The target is thioredoxin.

Target sequence: MITELNDANFEQEVIKSDIPVLVDFWAEWCGPCRMLGPIIDKLSDEAEYQGKFKFGKLNVDQNPGMATKYQVMSIPLVLFFKNGEKVDQSLGAVPENAIKEKIAAII

Starting binder sequence: DERREIYRRILEEFRKRVEIFRALKDIASRRGKLSEDTALQLDILLENMEDFIEHAEDSDEDERRMLSIFSRLILRFVALLSQ

Predicted complex (target, then binder):
Amino acid sequence: MITELNDANFEQEVIKSDIPVLVDFWAEWCGPCRMLGPIIDKLSDEAEYQGKFKFGKLNVDQNPGMATKYQVMSIPLVLFFKNGEKVDQSLGAVPENAIKEKIAAII
Amino acid sequence: DERREIYRRILEEFRKRVEIFRALKDIASRRGKLSEDTALQLDILLENMEDFIEHAEDSDEDERRMLSIFSRLILRFVALLSQ
Repeated sequence: MITELNDANFEQEVIKSDIPVLVDFWAEWCGPCRMLGPIIDKLSDEAEYQGKFKFGKLNVDQNPGMATKYQVMSIPLVLFFKNGEKVDQSLGAVPENAIKEKIAAII
Repeated sequence: DERREIYRRILEEFRKRVEIFRALKDIASRRGKLSEDTALQLDILLENMEDFIEHAEDSDEDERRMLSIFSRLILRFVALLSQ
């Protein structure tokens, strides 16, 4: 299940999260974002992550505050958070395996 | 009409800027001034600019919103190239 993130809820849903969080930064005009999005959707519903990992998405056009705060330069950009801190990132449209490997390293 | 012509000229200007930026990135790369990570960021950002131009061609995007989004992309490109 995907958490829809915005400038207002980012603190509560990501920074104050009890479990690690993935944040997918995207925009509607971004072609490669449309390739990565379904991969994140699929992973968010997999049983192995339930209760252990949270999946969020943030539209950078609707939420410029967080895009600026995390210096999002190009998209898609996936940031990984643990204990309220950014611990890793993945830039560009990458295969599902690449995302799963980074999740495994954080859990 | 006159507003649609202005819109088309703005997009044409965006396309010209993408080509200039691609050339500048290529020059910086050949001069050994780009880390692998920065080069990847710049390539993806150029793709982002092209995707946005294509989106804007097919939409009734507001001119102010179009300029705002593309200006942010330009500023990010310049910042990355200048570091």

All structures and binding effects described here are predicted by computation, not measured in a laboratory.

## Mutant 1

Does combining E47A, D51E and H55K favour binding or disfavour it?

Result: It strongly disfavours predicted binding. In the reference (the best design so far, here the starting binder), these helix 2 residues face a target loop. Glu47 meets target Pro32, Asp51 and His55 touch target Trp29, and Asp51 hydrogen-bonds to the target's Gly31 backbone. The mutant cannot be placed reliably, so no single mutation can be blamed.

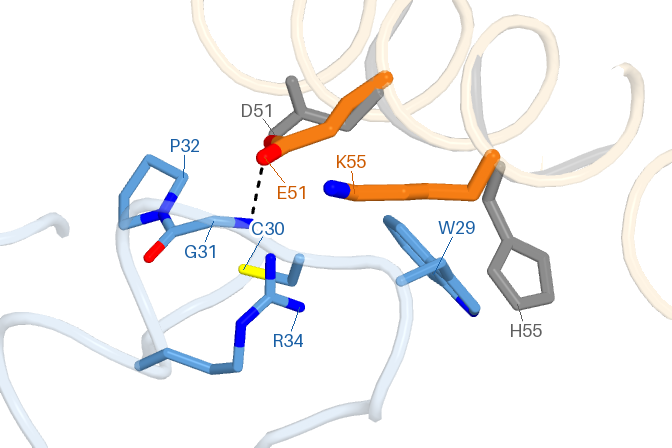
D51E and H55K near target Trp29, Gly31 and Pro32, with old side chains gray, new ones orange and target residues blue. In every panel, a dashed line is a polar contact in that particular model; the discussion ignores those that don't recur across predictions.

## Mutant 2

Would Q41S, N48S and R65V hurt the binder's grip on the target?

Result: Yes, predicted binding is far weaker, with no dependable bound structure. In the reference, binder Gln41 hydrogen-bonds to target Ser74, Asn48 bonds to the target's Ile75 backbone, and Arg65 forms a salt bridge with target Asp61. The serines may be too short to reach, and valine has no charge.

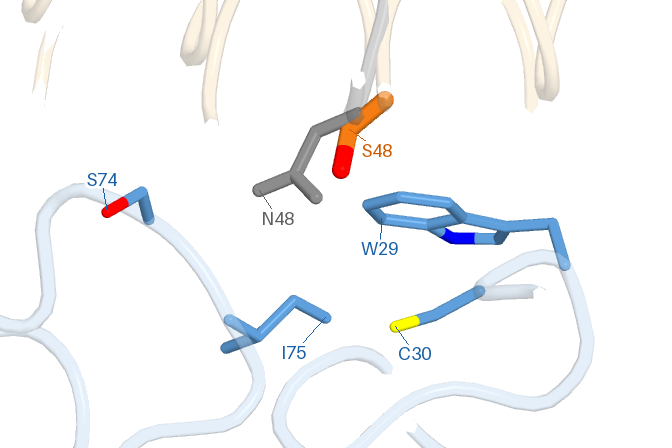
N48S overlaid on the reference pose, near target Trp29, Ser74 and Ile75.

## Mutant 3

Would L40I make the binder better?

Result: Probably not; predicted binding looks unchanged, and the reference stays. Leu40 on binder helix 2 rests against Leu91 on a target strand, while isoleucine makes no lasting contact. This suggests that the contact contributes little.

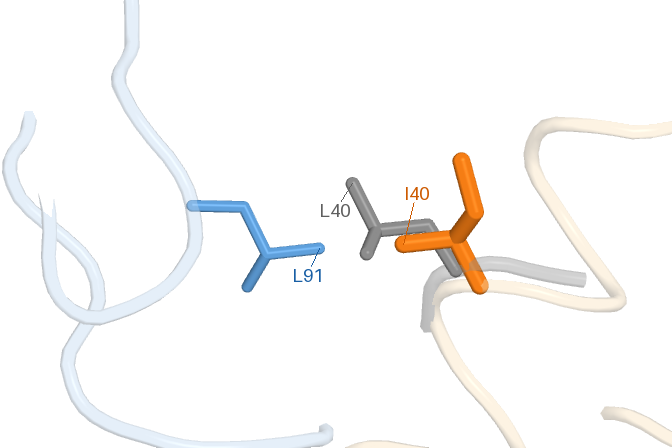
L40I beside target Leu91.

## Mutant 4

Do F52M, R65S and R76L favour binding or disfavour it?

Result: They are predicted to disfavour it and are dropped. Binder Met52 still touches target Trp29, and Leu76 still touches target Met73. However, helix 3 loses Arg76's hydrogen bond to the target's Val72 backbone, and the salt bridges from both Arg65 and the unmutated Arg72 to target Asp61. Together, these polar losses may explain the decline.

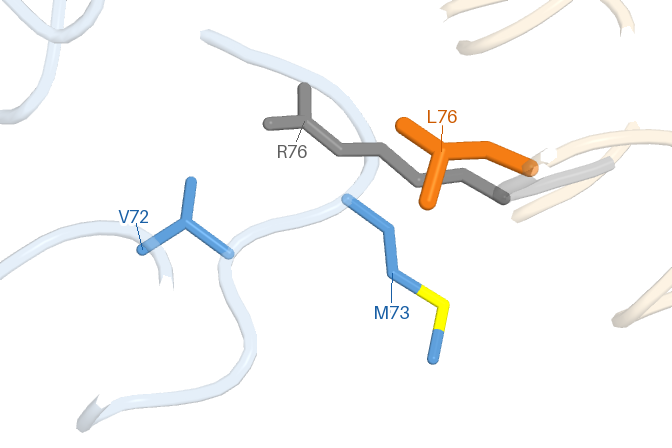
R76L beside target Val72 and Met73.

## Mutant 5

Would I44M with H55Y loosen the binder's hold?

Result: No, the pair is predicted to improve it, and this mutant becomes the reference. On helix 2, Met44 keeps isoleucine's contacts with target Ser74 and Leu91 and adds Gly92. Tyr55 retains target Trp29 and adds Glu28, while binder Asn48 gains target Ser74. The longer side chains plausibly cover more surface, though their contributions cannot be separated.

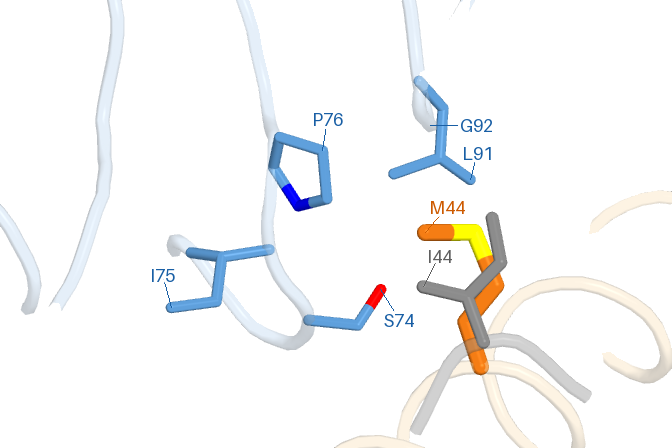
I44M near target Ser74, Leu91 and Gly92.

## Mutant 6

Would L40Y, Q41K and N48D make a better binder?

Result: Probably not; predicted binding is far worse. Binder Tyr40 maintains contact with target Leu91, but Lys41 only grazes it and loses glutamine's hydrogen bond to target Ser74. Binder Leu80 also leaves target Met73. Asp48 hydrogen-bonds to target Ser74 and the Ile75 backbone, yet burying new charge may cost more than such bonds repay.

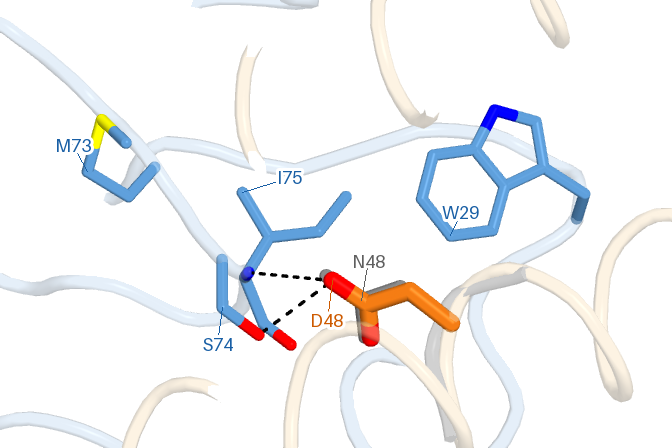
N48D near target Trp29, Ser74 and Ile75.

## Mutant 7

Does L80A favour binding or disfavour it?

Result: Neither, the prediction suggests, so Leu80 stays. This helix 3 leucine lies against target Met73, which the smaller alanine hardly reaches. The contact appears dispensable.

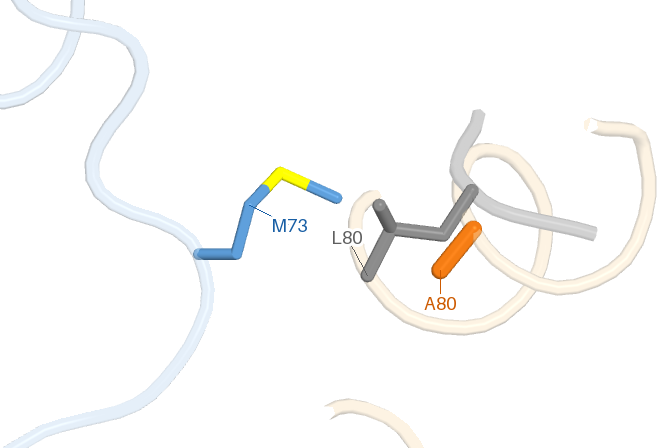
L80A beside target Met73.

## Mutant 8

Would M44L, Y55K and L73D hurt the binder's grip?

Result: Yes, they are expected to weaken it severely, and no reliable complex emerges. In the reference, Met44 spans target Ser74, Leu91 and Gly92, while binder Tyr55 and Leu73 touch target Trp29. Placing two charges beside that largely nonpolar ring may be costly, although M44L could also contribute.

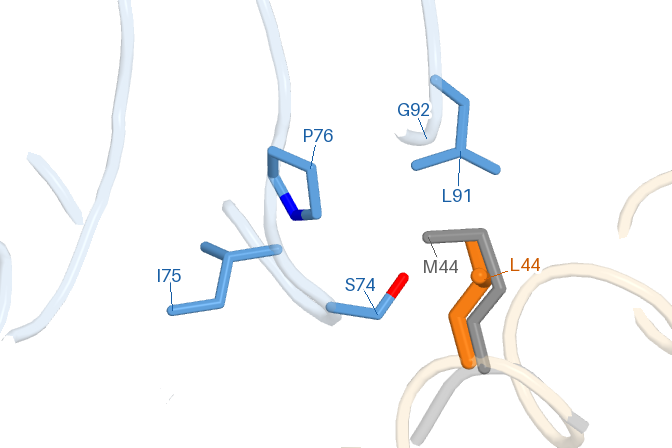
M44L overlaid on the reference pose, near target Ser74, Leu91 and Gly92.

## Mutant 9

Would N48Y with L73V improve the binder?

Result: Probably not; predicted binding is much worse, and the binder's placement is uncertain. Both original residues touch target Trp29, and Asn48 also bonds to the target's Ile75 backbone. Tyrosine may be too bulky for this central site, while valine may fall short of the tryptophan.

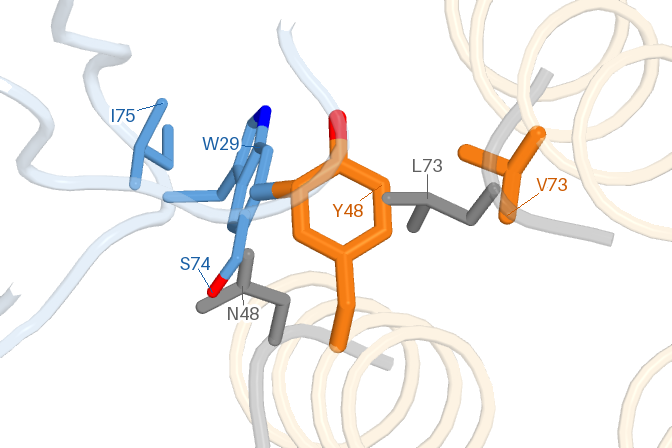
N48Y and L73V near target Trp29, Ser74 and Ile75.

## Mutant 10

Do D51S, R65K and R76Y favour binding or disfavour it?

Result: They favour predicted binding, and all three enter the reference. Binder position 51 shifts from target Trp29 to Cys30, position 65 gives up a faint contact with target Asp61, and Tyr76 keeps target Met73 but loses the Val72 hydrogen bond.

Elsewhere, binder Glu47 and Asn48 gain contacts with target Pro32 and Ile75, respectively, while binder Met44 and Ile69 lose target Ser74 and Asp61. A small, neutral residue at 51 may help helix 2 settle, but no mutation is isolated.

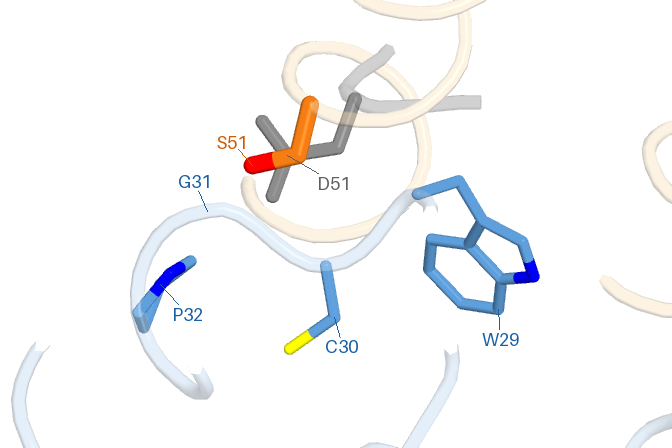
D51S near target Trp29, Cys30, Gly31 and Pro32.

## Mutant 11

Would F52Q with L80F weaken the binder's hold?

Result: Yes, the predicted loss is large. Binder Gln52 still meets target Trp29, but offers a polar amide in place of a hydrophobic ring, probably a poorer match. Phe80 makes no stable contact. Binder Gln41 and Glu47 also disengage, and new contacts from Ser51 and Tyr76 apparently cannot compensate.

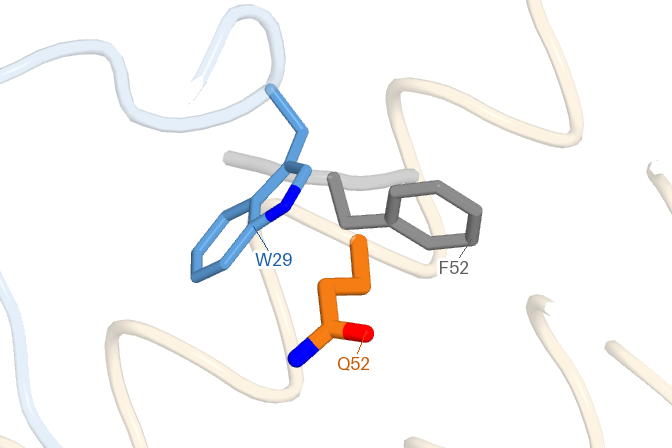
F52Q beside target Trp29.

## Mutant 12

Would L45N with S51N make the binder better?

Result: Probably not; modelled binding is worse. Binder position 45 trades contact with target Ser74 for a hydrogen bond to the Met73 backbone, while Asn51 only skims target Trp29, Gly31 and Pro32. Binder Gln41 and Glu47 lose their contacts, suggesting that helix 2 sits less snugly.

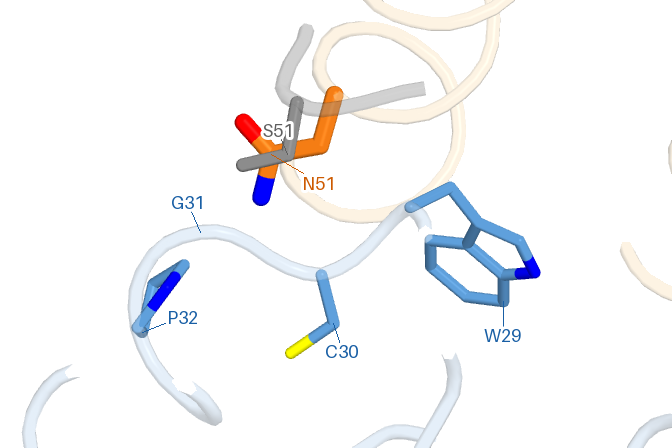
S51N near target Trp29, Cys30, Gly31 and Pro32.

## Mutant 13

Does R72V favour binding or disfavour it?

Result: It disfavours predicted binding, so Arg72 stays. Short, uncharged valine cannot replace the salt bridge from helix 3 to target Asp61. Binder Asn48 and Ser51 also lose close contacts with target Ile75 and Cys30, so the cost may extend beyond the charge pair.

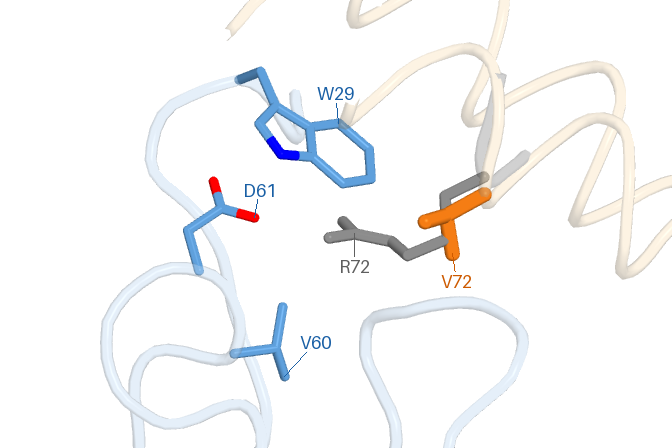
R72V near target Trp29, Val60 and Asp61.

## Mutant 14

Would S51T, F52L and L73A hurt the binder's grip?

Result: Yes, computed binding falls sharply, leaving no trustworthy bound arrangement. In the reference, Ser51 touches target Cys30, while binder Phe52 and Leu73 meet target Trp29. Shrinking both hydrophobic residues may leave that ring poorly covered, and threonine's extra methyl group may crowd the loop.

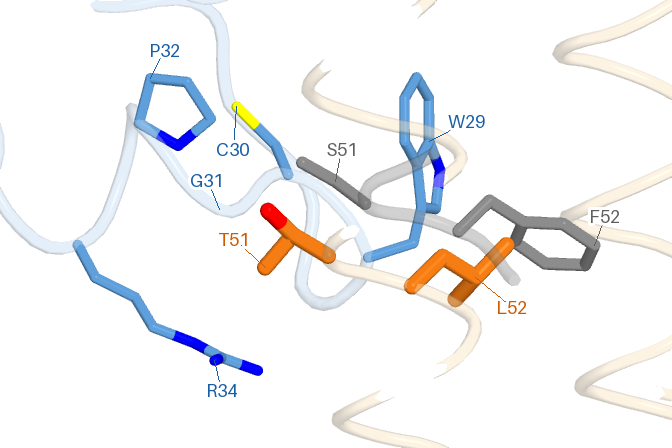
S51T and F52L near target Trp29, Cys30 and Pro32.

## Mutant 15

Would L45V improve the binder?

Result: Probably not; predicted binding is about the same, and Leu45 stays. The shorter valine only brushes target Met73 and Ser74, and binder Gln41 and Ser51 lose their contacts. The contacts do not explain why these losses are tolerated.

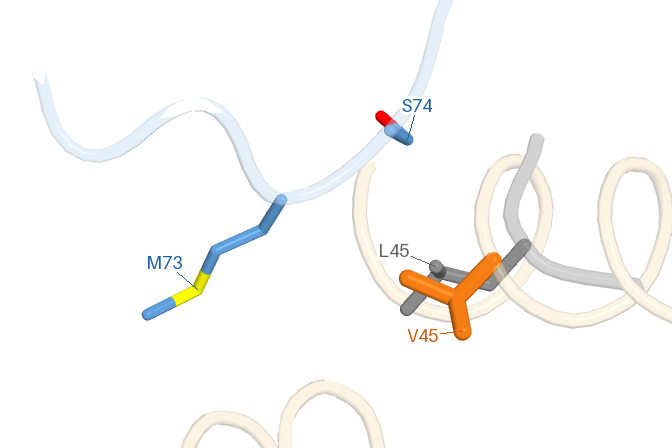
L45V beside target Met73 and Ser74.

## Mutant 16

Does E47I favour binding or disfavour it?

Result: It is predicted to favour it, and Ile47 joins the reference. Both side chains reach from helix 2 to target Pro32, at the start of a helix, and no other contacts change. Proline's nonpolar ring probably suits isoleucine better than charged glutamate.

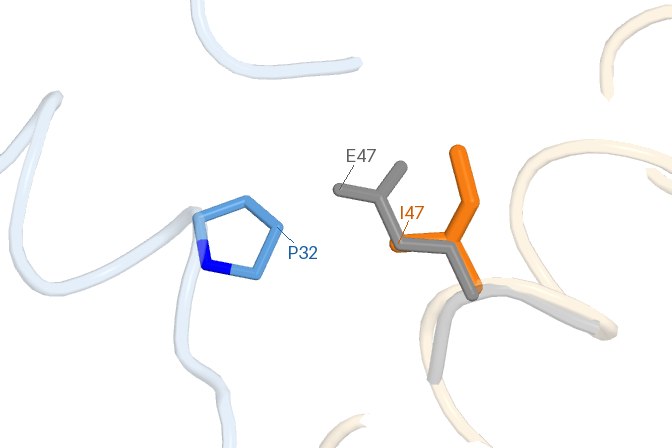
E47I beside target Pro32.

## Mutant 17

Would I69Y loosen the binder's hold?

Result: Yes, weaker binding is predicted. Ile69 on helix 3 touches target Trp29, whereas tyrosine lies against target Asp61. Binder Arg72 loses its salt bridge to that aspartate, and Leu73 loses target Trp29. The larger ring seems to disrupt its neighbours, despite a new contact between binder Gln41 and target Met73.

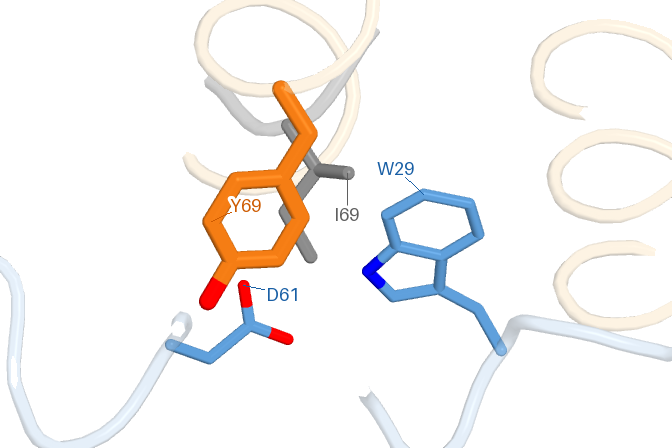
I69Y near target Trp29 and Asp61.

## Mutant 18

Would L40Y, L45V and F52L make a better binder?

Result: Probably not; computed binding holds steady, and the reference stands. Binder Tyr40 adds a hydrogen bond to the target's Leu91 backbone, Val45 scarcely reaches target Ser74, and Leu52 retains target Trp29. Binder Lys65 gains target Asp61, but Arg72's salt bridge, Gln41's hydrogen bond and Met44's contact with target Gly92 disappear. Gains and losses may cancel.

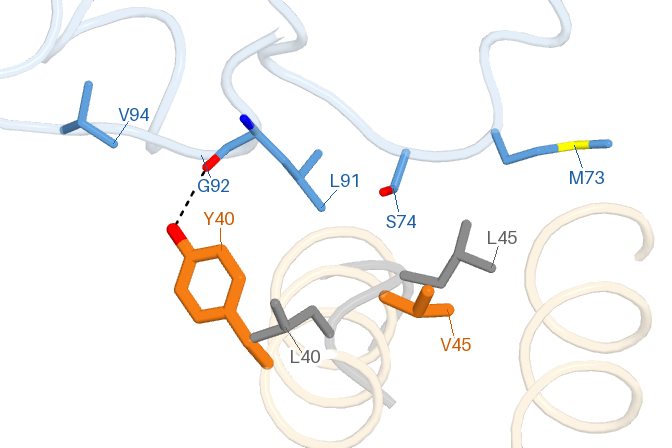
L40Y and L45V near target Ser74, Leu91 and Gly92.

## Mutant 19

Does L40Y alone favour binding or disfavour it?

Result: Neither, according to the prediction, so Leu40 stays. Tyrosine keeps the contact with target Leu91 and hydrogen-bonds to its backbone. That bond may merely replace one with water, bringing little net benefit.

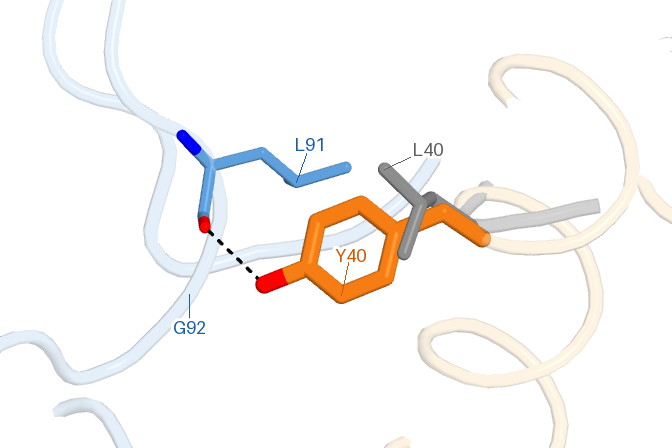
L40Y beside target Leu91 and Gly92.

## What thioredoxin wants from a binder

The best design is mutant 16, which carries I44M, E47I, D51S, H55Y, R65K and R76Y. It is predicted to bind far better than the starting binder, with a confidently modelled interface.

Final binder sequence: DERREIYRRILEEFRKRVEIFRALKDIASRRGKLSEDTALQLDMLLINMESFIEYAEDSDEDERKMLSIFSRLILYFVALLSQ

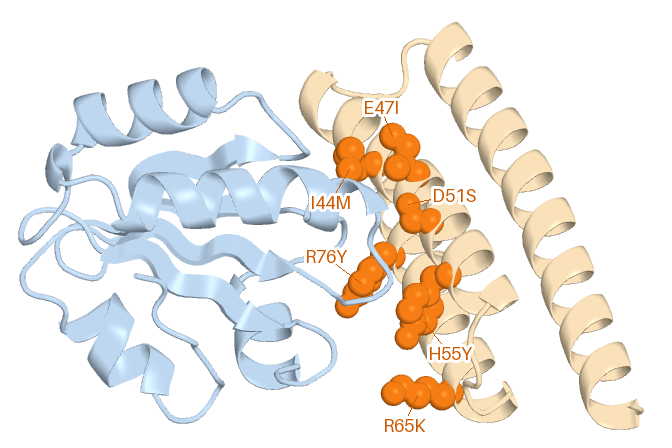
The final complex, with the target pale blue, the binder pale orange and side chains that differ from the start shown as orange spheres.

The predictions favour hydrophobic cover for target Trp29, supplied by binder Phe52, Tyr55, Ile69 and Leu73, with leucine tolerated at 52 in one combination. They also favour nonpolar Ile47 against target Pro32 and positive Arg72 opposite target Asp61, both supported by single mutations, although one mutant loses that salt bridge without a net penalty.

Binder Asn48 appears worth keeping for its bond to the target's Ile75 backbone. Flexible Met44 by target Leu91 and Gly92, small Ser51 by target Cys30, and aromatic Tyr76 by target Met73 also fit, though all four positions are tested only in combinations. Binder positions 40, 45 and 80 tolerate some substitutions without gain.

The predictions argue against tyrosine at binder position 69 and valine at 72. Less directly, they discourage charge or bulk at 48, and replacing the hydrophobic residues around target Trp29 with charged, strongly polar or very small ones.